# Designing a nanobody against a salmonid immunoglobulin-domain protein

The target was an immunoglobulin subtype domain-containing protein from the salmon family, Salmonidae, and the sequence used may represent only one domain of it.

Target sequence: MEAVFGLVLVMLTGVSHATDMVTTCNATHNSSRCSVVLNGTLNLQLMTNASGCELLFKKNLIDGPTLIFSLKRNQVTFRGTSEKRSKFFINNGTLRLTNVERTDSGQYLAEIYDSNGLLLGTRRVQLDIEGK

The site lay mostly on β-strands, where the target's leucines and tyrosines were interspersed with charged residues such as E54, K58, E111 and R124. A loop around S115 to L119 bordered it.

The binder was a 123-residue nanobody (VHH) with three variable loops, CDR1 to CDR3.

Starting design: QVQLQESGGGLVQAGGSLRLTCALSERISRVDRLGWFRQPPGKEREFVASLHIILDRTHYTDSVKGRFTISRDNAENTLYLQMNSLKTEDTAVYYCAARGPFSSGDPNDFDYWGQGTQVTVSS

Backbone model:
Amino acid sequence: MEAVFGLVLVMLTGVSHATDMVTTCNATHNSSRCSVVLNGTLNLQLMTNASGCELLFKKNLIDGPTLIFSLKRNQVTFRGTSEKRSKFFINNGTLRLTNVERTDSGQYLAEIYDSNGLLLGTRRVQLDIEGK
Amino acid sequence: QVQLQESGGGLVQAGGSLRLTCALSERISRVDRLGWFRQPPGKEREFVASLHIILDRTHYTDSVKGRFTISRDNAENTLYLQMNSLKTEDTAVYYCAARGPFSSGDPNDFDYWGQGTQVTVSS
């Protein structure tokens, strides 16, 4: 009785914990700071609608700024090690990053351009990873 | 901290060509933008050309389009300005400049500046 009850409780806790760890961060302002739990999911909104825009999203690394993804002519191109955990939703300008790792922490910069290549604005994001 | 040093200036006749060189103390991949500016005699410093490092995208002021070319050599850690069909109004002290990644403020502002090199175009 006790062992079977304990196993069921552990399974339910594990499943509930994994599926409930989603953080939505509004980064439509010039500068934002976001915290997300390790192994969780981040929904990072950079724009309300990215259709028709050019977007360059980069991370500040020791060897210089590194491209995470670009948007051009409604085509999203991912680069780097987080590619398989990332998706960008153009219609609400949101990056989803799943299974967040400690190496995802850091400073990010989005550069937003119109269709003629004119810089419309930037979004600076500090991402912090919480938890053990 | 990026140090920049220009070279290649001098005296040239109108219609002639010069190539300016700018040596960087850091790898080009560690900066966001590179640019050339100039200060004509008795005037304020003005924009000439810029290069976005990741996009490899260039911009030029209207008066130099088709005559000047900004380029770089990552292996030599060097920025260039090729100036063709020079005019007397191109006479100025030319400065190279760099913008660090994630610098605060206007993305069109540059953080690091060279000492300048004189270009004189004689008629």

Residues are numbered sequentially along each chain, without an antibody numbering scheme. All structures and effects on binding described here came from computation, and none from experiment. Each variant was built from, and compared with, the best design so far, called the baseline.

## Variant 1: R33Y

R33Y, in CDR1, was predicted to stabilize the complex. The arginine had formed a salt bridge with target E111 and a hydrogen bond with target Y113. Tyrosine gave up the salt bridge but kept the hydrogen bond, while binder F102 gained contact with target K58 and P65. The closer fit of CDR3 may have outweighed the lost charge pair. This variant became the baseline.

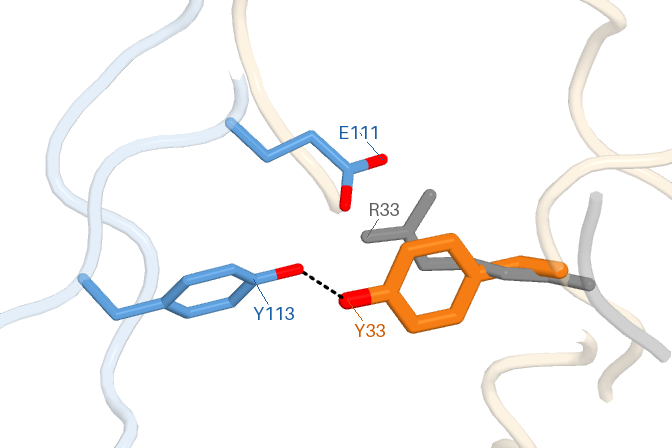
R33Y beside target E111 and Y113, with the old side chain in gray, the new one in orange and target residues in blue. Dashes in these pictures mark polar contacts in a single prediction; a bond that most other predictions lack is treated as absent in the text.

## Variant 2: R30D, L55F, G100A, F102Y

Together, R30D, L55F, G100A and F102Y were predicted to destabilize the complex severely. In the baseline, binder R30 had hydrogen-bonded to the backbone of target I62, L55 had rested against target L56, and G100 had made no lasting contact. Binder F102 had lain against a broad target patch comprising K58, K59, N60, P65 and Q107 to L109.

The variant could not be placed reliably on the target. Charge reversal, added bulk or reduced loop flexibility could each have contributed. The baseline was retained.

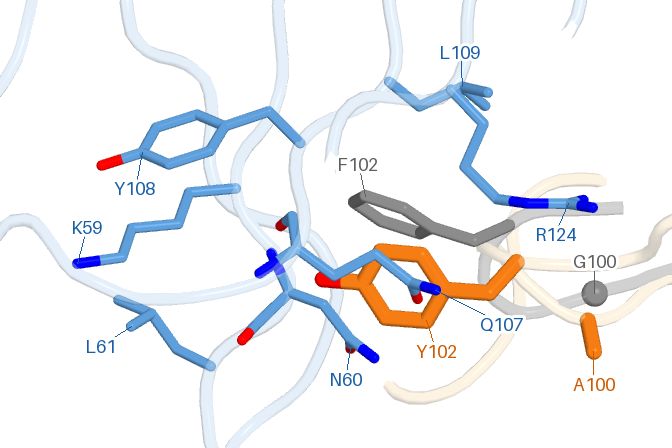
F102Y and G100A, overlaid on the earlier design's pose, with target K59, N60, L61, Q107, Y108, L109 and R124.

## Variant 3: P101L

For P101L, in CDR3, the prediction was a strong destabilization. Proline had touched only target P65. Leucine also reached target K58 and T66, and formed a backbone hydrogen bond with K58.

However, the whole binder shifted. Its I54 and L55 gained contacts, but S29, R30 and Y33 lost their hydrogen bonds to target D63, I62 and Y113, respectively, with R30 finding the D63 backbone instead. The local gains apparently did not repay the disturbance to CDR1, and the change was set aside.

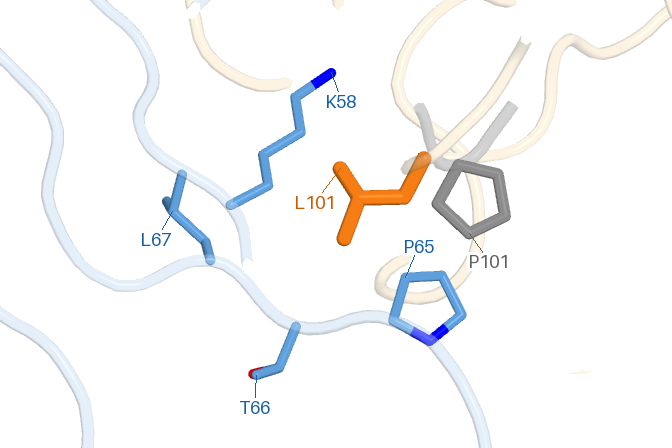
P101L near target K58, P65, T66 and L67, with the old binder overlaid on the new pose.

## Variant 4: R27K, Y33I, F102L, S104Y

The combination of R27K, Y33I, F102L and S104Y was also predicted to destabilize the complex greatly. Binder R27 had paired with target D63, while Y33 and S104 had hydrogen-bonded to target Y113 and R124. Isoleucine lacks a hydrogen-bonding side chain, and leucine offers less surface than phenylalanine to the patch around position 102. No dependable binding arrangement emerged, so the responsible changes could not be identified. None was kept.

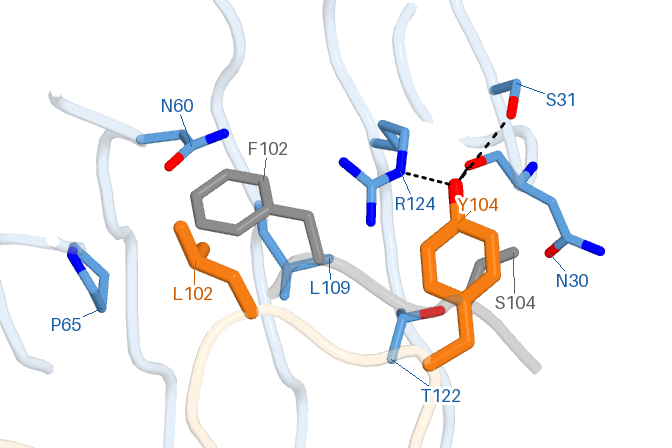
F102L and S104Y with target N30, S31, N60, P65, L109, T122 and R124.

## Variant 5: P101L, F102W, S104N, D109A

Four CDR3 changes, P101L, F102W, S104N and D109A, were jointly predicted to stabilize the complex. The binder shifted again, and L101 made the same contacts as in variant 3. W102 covered the same target residues as phenylalanine with a larger ring, although its backbone no longer bonded to target R124. N104 only grazed R124, where serine had formed a hydrogen bond. Neither residue at binder position 109 engaged the target consistently.

The three CDR1 hydrogen bonds were again lost, while binder I54 reached target L67 and L55 reached target E54. Since P101L alone had been unfavorable, its value evidently depended on its companions. The larger tryptophan may have suited the shifted pose, but its contribution was not isolated. All four changes entered the baseline.

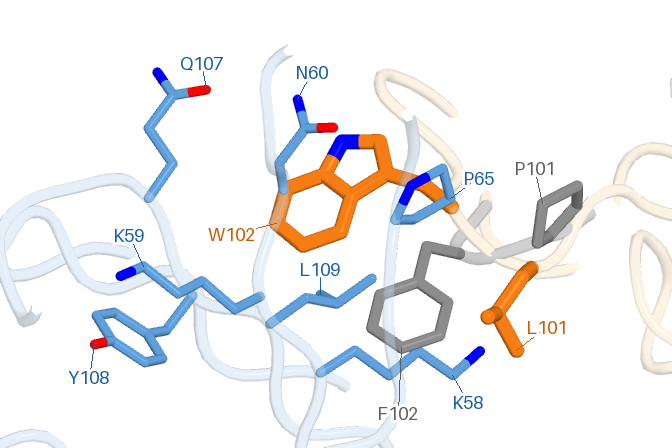
F102W and P101L with target K58, K59, N60, P65, Q107, Y108 and L109, the old binder being overlaid on the new pose.

## Variant 6: L55D

L55D, in CDR2, was predicted to destabilize the complex drastically. Leucine had nestled against target E54, L56 and Y113, and with aspartate there the binder had no well-defined position. The change probably removed useful hydrophobic contact while bringing a negative charge close to target E54. Leucine was retained.

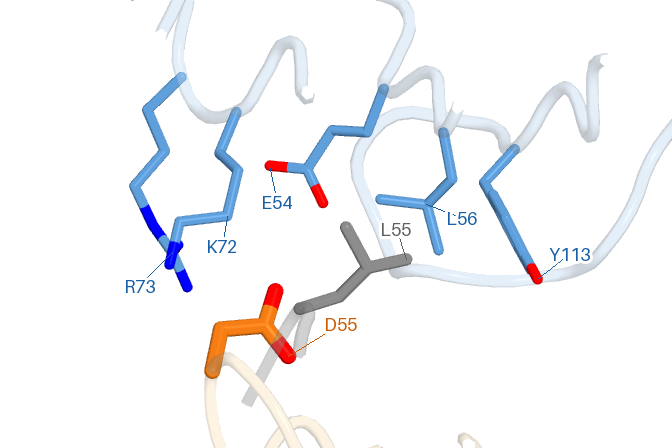
L55D, overlaid on the earlier design's pose, with target E54, L56, K72, R73 and Y113.

## Variant 7: Y33R

Y33R, a return to the starting residue, was predicted to stabilize the complex. In the shifted pose, tyrosine had merely brushed target G117. Arginine made similarly faint contact with target Y113 and did not recover its salt bridge with target E111. These contacts did not explain the gain, but the comparison with variant 1 suggested that the preferred residue depended on the pose. This variant became the baseline.

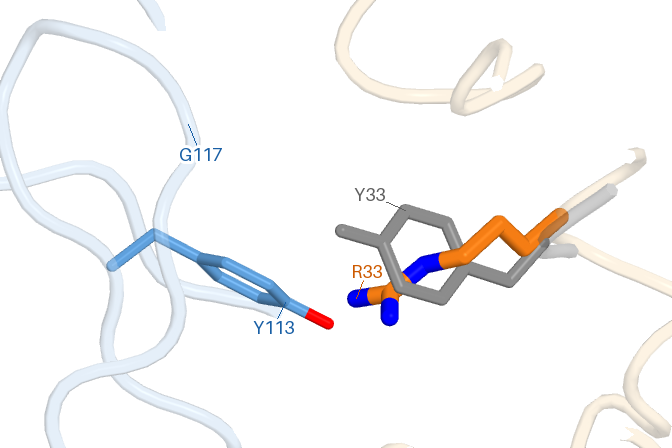
Y33R beside target Y113 and G117.

## Variant 8: R57K, S103G, N104D, P107L

Introducing R57K, S103G, N104D and P107L was predicted to destabilize the complex. Lysine at binder position 57 kept contact with target S115 and N116 but lost the salt bridge with target E54. G103 preserved the backbone hydrogen bond to target R124, and D104 remained at the fringe of that arginine. Binder P107 had lain against target L119 and T122, whereas leucine held neither. The losses at 57 and 107 were possible causes, as was extra flexibility from glycine. The baseline stood.

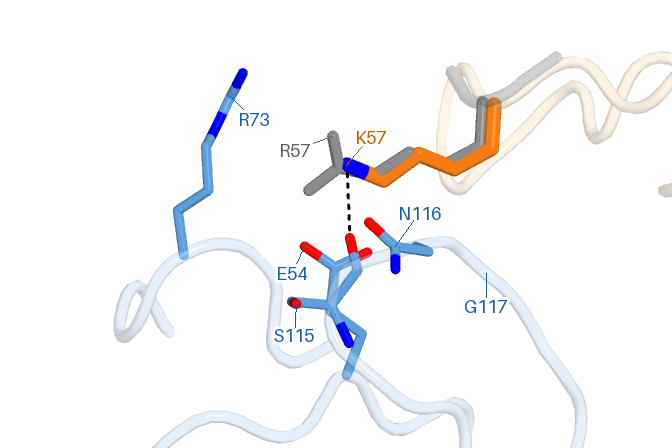
R57K with target E54, R73, S115, N116 and G117.

## Variant 9: I53L

I53L, in CDR2, left the predicted stability essentially unchanged. Neither side chain made sustained contact with the target, which probably explained why the exchange was tolerated. Binder H59 gained a hydrogen bond to the backbone of target G117 without evident benefit, and isoleucine was kept.

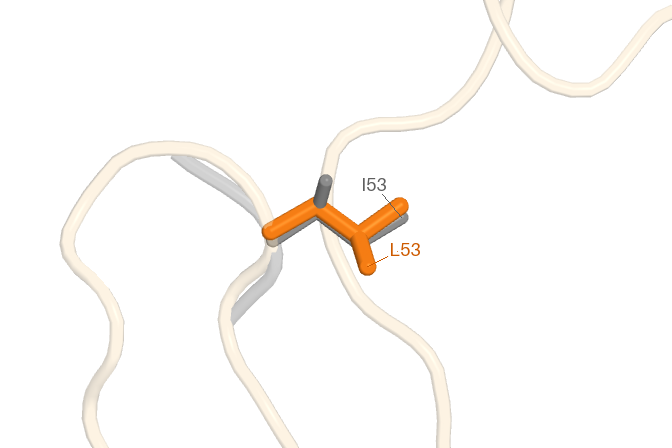
I53L, with no target residue near enough to be drawn.

## Variant 10: L101W, S103V, P107A, N108E

A large destabilization was predicted for L101W, S103V, P107A and N108E together. W101 kept target K58 and P65 but exchanged T66 for L67, and V103 retained the backbone bond to target R124. A107 held target L119 but lost T122, while E108 gave up a marginal contact with L119.

In CDR2, I54 lost target L67 and H59 lost target N116 and G117. The bulky tryptophan may have crowded that loop away, although the other changes could also have contributed. The variant was discarded.

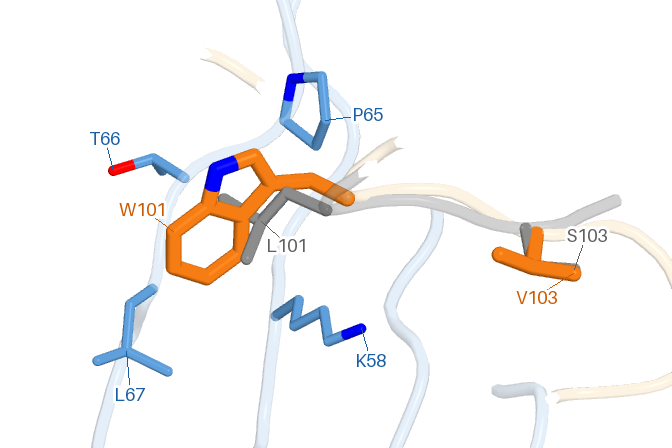
L101W and S103V with target K58, P65, T66 and L67.

## Variant 11: S103G

On its own, S103G was predicted to destabilize the complex. The backbone hydrogen bond to target R124 disappeared, as did the contacts between binder H52 and target Y113. Glycine may have loosened CDR3. Because the bond had survived the same change in variant 8, its loss was not an inevitable result of glycine. Serine stayed in the baseline.

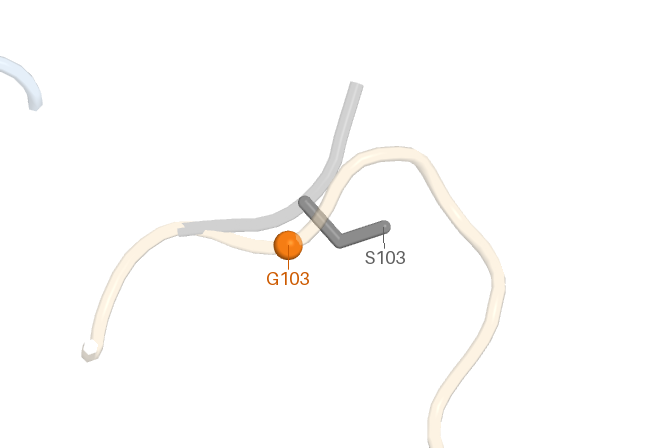
S103G, with no target residue within drawing range.

## Variant 12: S103D

S103D was likewise predicted to destabilize the complex. Aspartate replaced the backbone hydrogen bond with a salt bridge to target R124 and gained contact with target L109. The new charge pair may not have compensated for the lost bond and for placing a carboxylate against leucine. The change was not adopted.

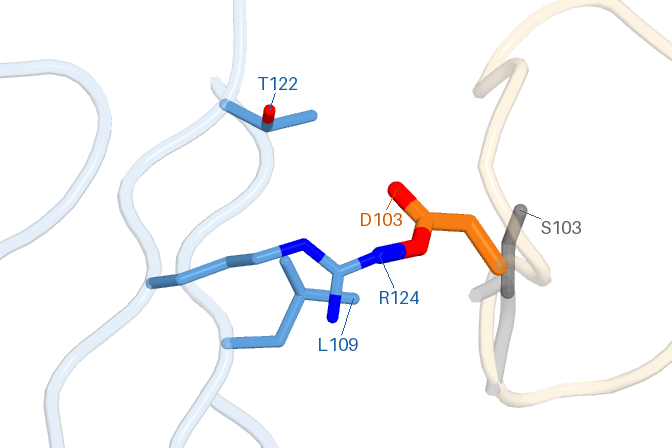
S103D with target L109, T122 and R124.

## Variant 13: R57K

R57K alone was predicted to be about neutral. Lysine lost the salt bridge with target E54, kept the hydrogen bond to the target S115 backbone and the contact with N116, and added G117. The salt bridge therefore appeared dispensable, and the penalty in variant 8 more likely involved the other changes. The baseline kept its arginine.

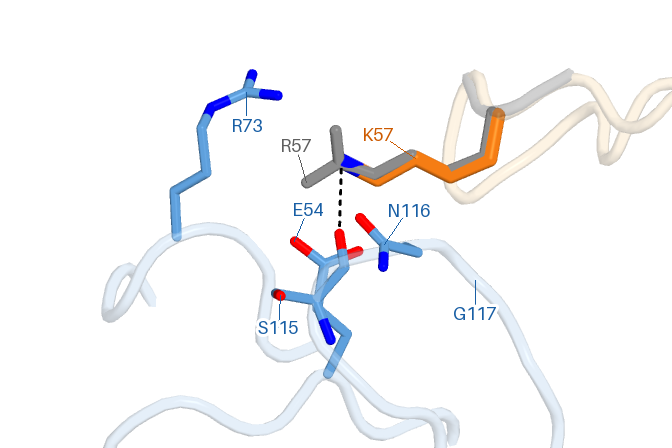
R57K with target E54, R73, S115, N116 and G117.

## Variant 14: R99K

The equally conservative R99K, in CDR3, was predicted to destabilize the complex. Arginine had formed a salt bridge with target E111 despite the nearby positive charge of target K58. Lysine scarcely reached E111, and binder L101 lost contact with target K58 and T66. The longer reach and forked tip of arginine probably helped to seat the loop, and R99 was retained.

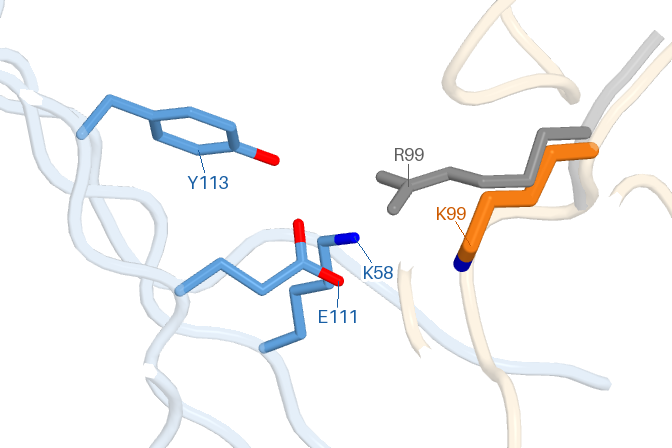
R99K with target K58, E111 and Y113.

## Variant 15: N104S

Restoring the original serine with N104S was predicted to destabilize the complex. Both residues only skimmed target R124, so direct contacts offered no explanation. Binder H52 lost its hold on target Y113, hinting at an indirect effect on how the binder sat. Asparagine was kept.

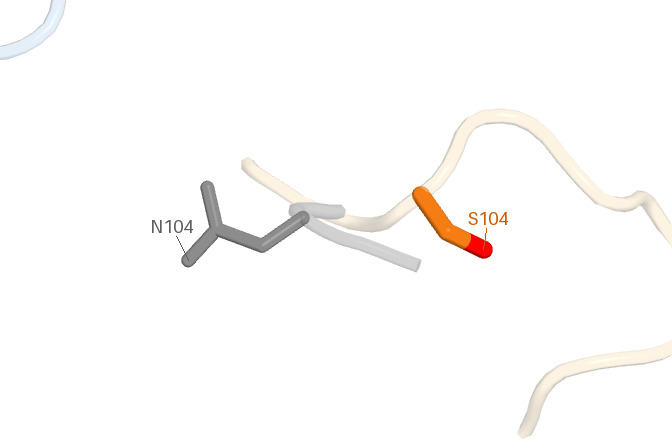
N104S, with the old binder overlaid on the new pose and no target residue near enough to be drawn.

## Variant 16: R33K, R99F, L101S, P107Q

With R33K, R99F, L101S and P107Q, the complex was predicted to be greatly destabilized. Binder R33 had been peripheral, but R99 had paired with target E111, L101 had covered target K58, P65 and T66, and P107 had rested on target L119 and T122. No credible docking arrangement remained. Losing a salt bridge and two nonpolar side chains at once was a plausible cause, though their shares were unknown. The baseline was retained.

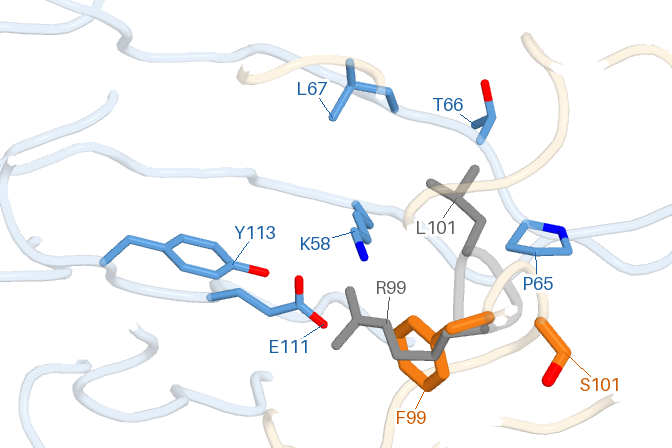
L101S and R99F, overlaid on the earlier design's pose, with target K58, P65, T66, L67, E111 and Y113.

## The final design

Variant 7 was the best overall. It differed from the start by P101L, F102W, S104N and D109A, position 33 having returned to arginine. Its complex was predicted to be far more stable than the starting one, with moderate confidence in the modelled interface.

Final design: QVQLQESGGGLVQAGGSLRLTCALSERISRVDRLGWFRQPPGKEREFVASLHIILDRTHYTDSVKGRFTISRDNAENTLYLQMNSLKTEDTAVYYCAARGLWSNGDPNAFDYWGQGTQVTVSS

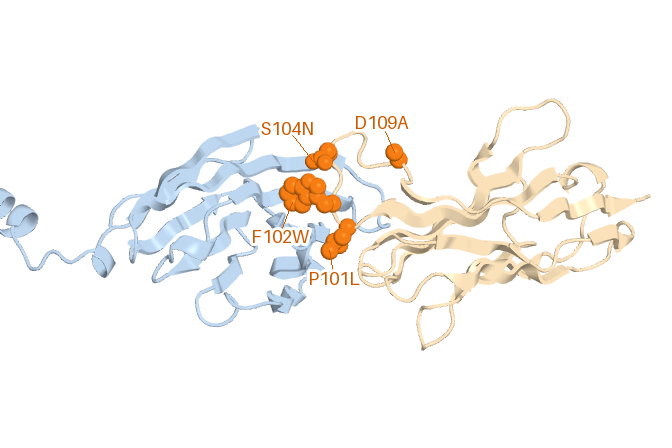
The whole final complex, with the target in pale blue, the binder in pale orange and side chains that differ from the start as orange spheres.

## What the predictions favored for this target

The predictions favored an interface carried mainly by CDR2 and CDR3. In CDR2, hydrophobic I54 and L55 covered target L56, with I54 extending to L67 and L55 to Y113. Binder H52 hydrogen-bonded to target Y113, and position 57 accepted arginine or lysine against the target's S115 loop.

In CDR3, they favored arginine at 99 to pair with target E111, and leucine at 101 in the company of a large aromatic, W102, spread over target K58 to N60, P65 and Q107 to L109. Serine was preferred at 103, where the backbone bonded to target R124, and asparagine at 104. Proline at 107 lay against target L119 and T122, although it was never changed alone. In CDR1, D32 paired with target K58, and arginine was preferred to tyrosine at 33 in the final pose.

The predictions argued against aspartate at binder position 55, lysine at 99, glycine or aspartate at 103, serine at 104 in the final design, and P101L without its accompanying changes. An added contact or salt bridge was not sufficient for a predicted gain, since its value depended on how the rest of the binder sat on the target.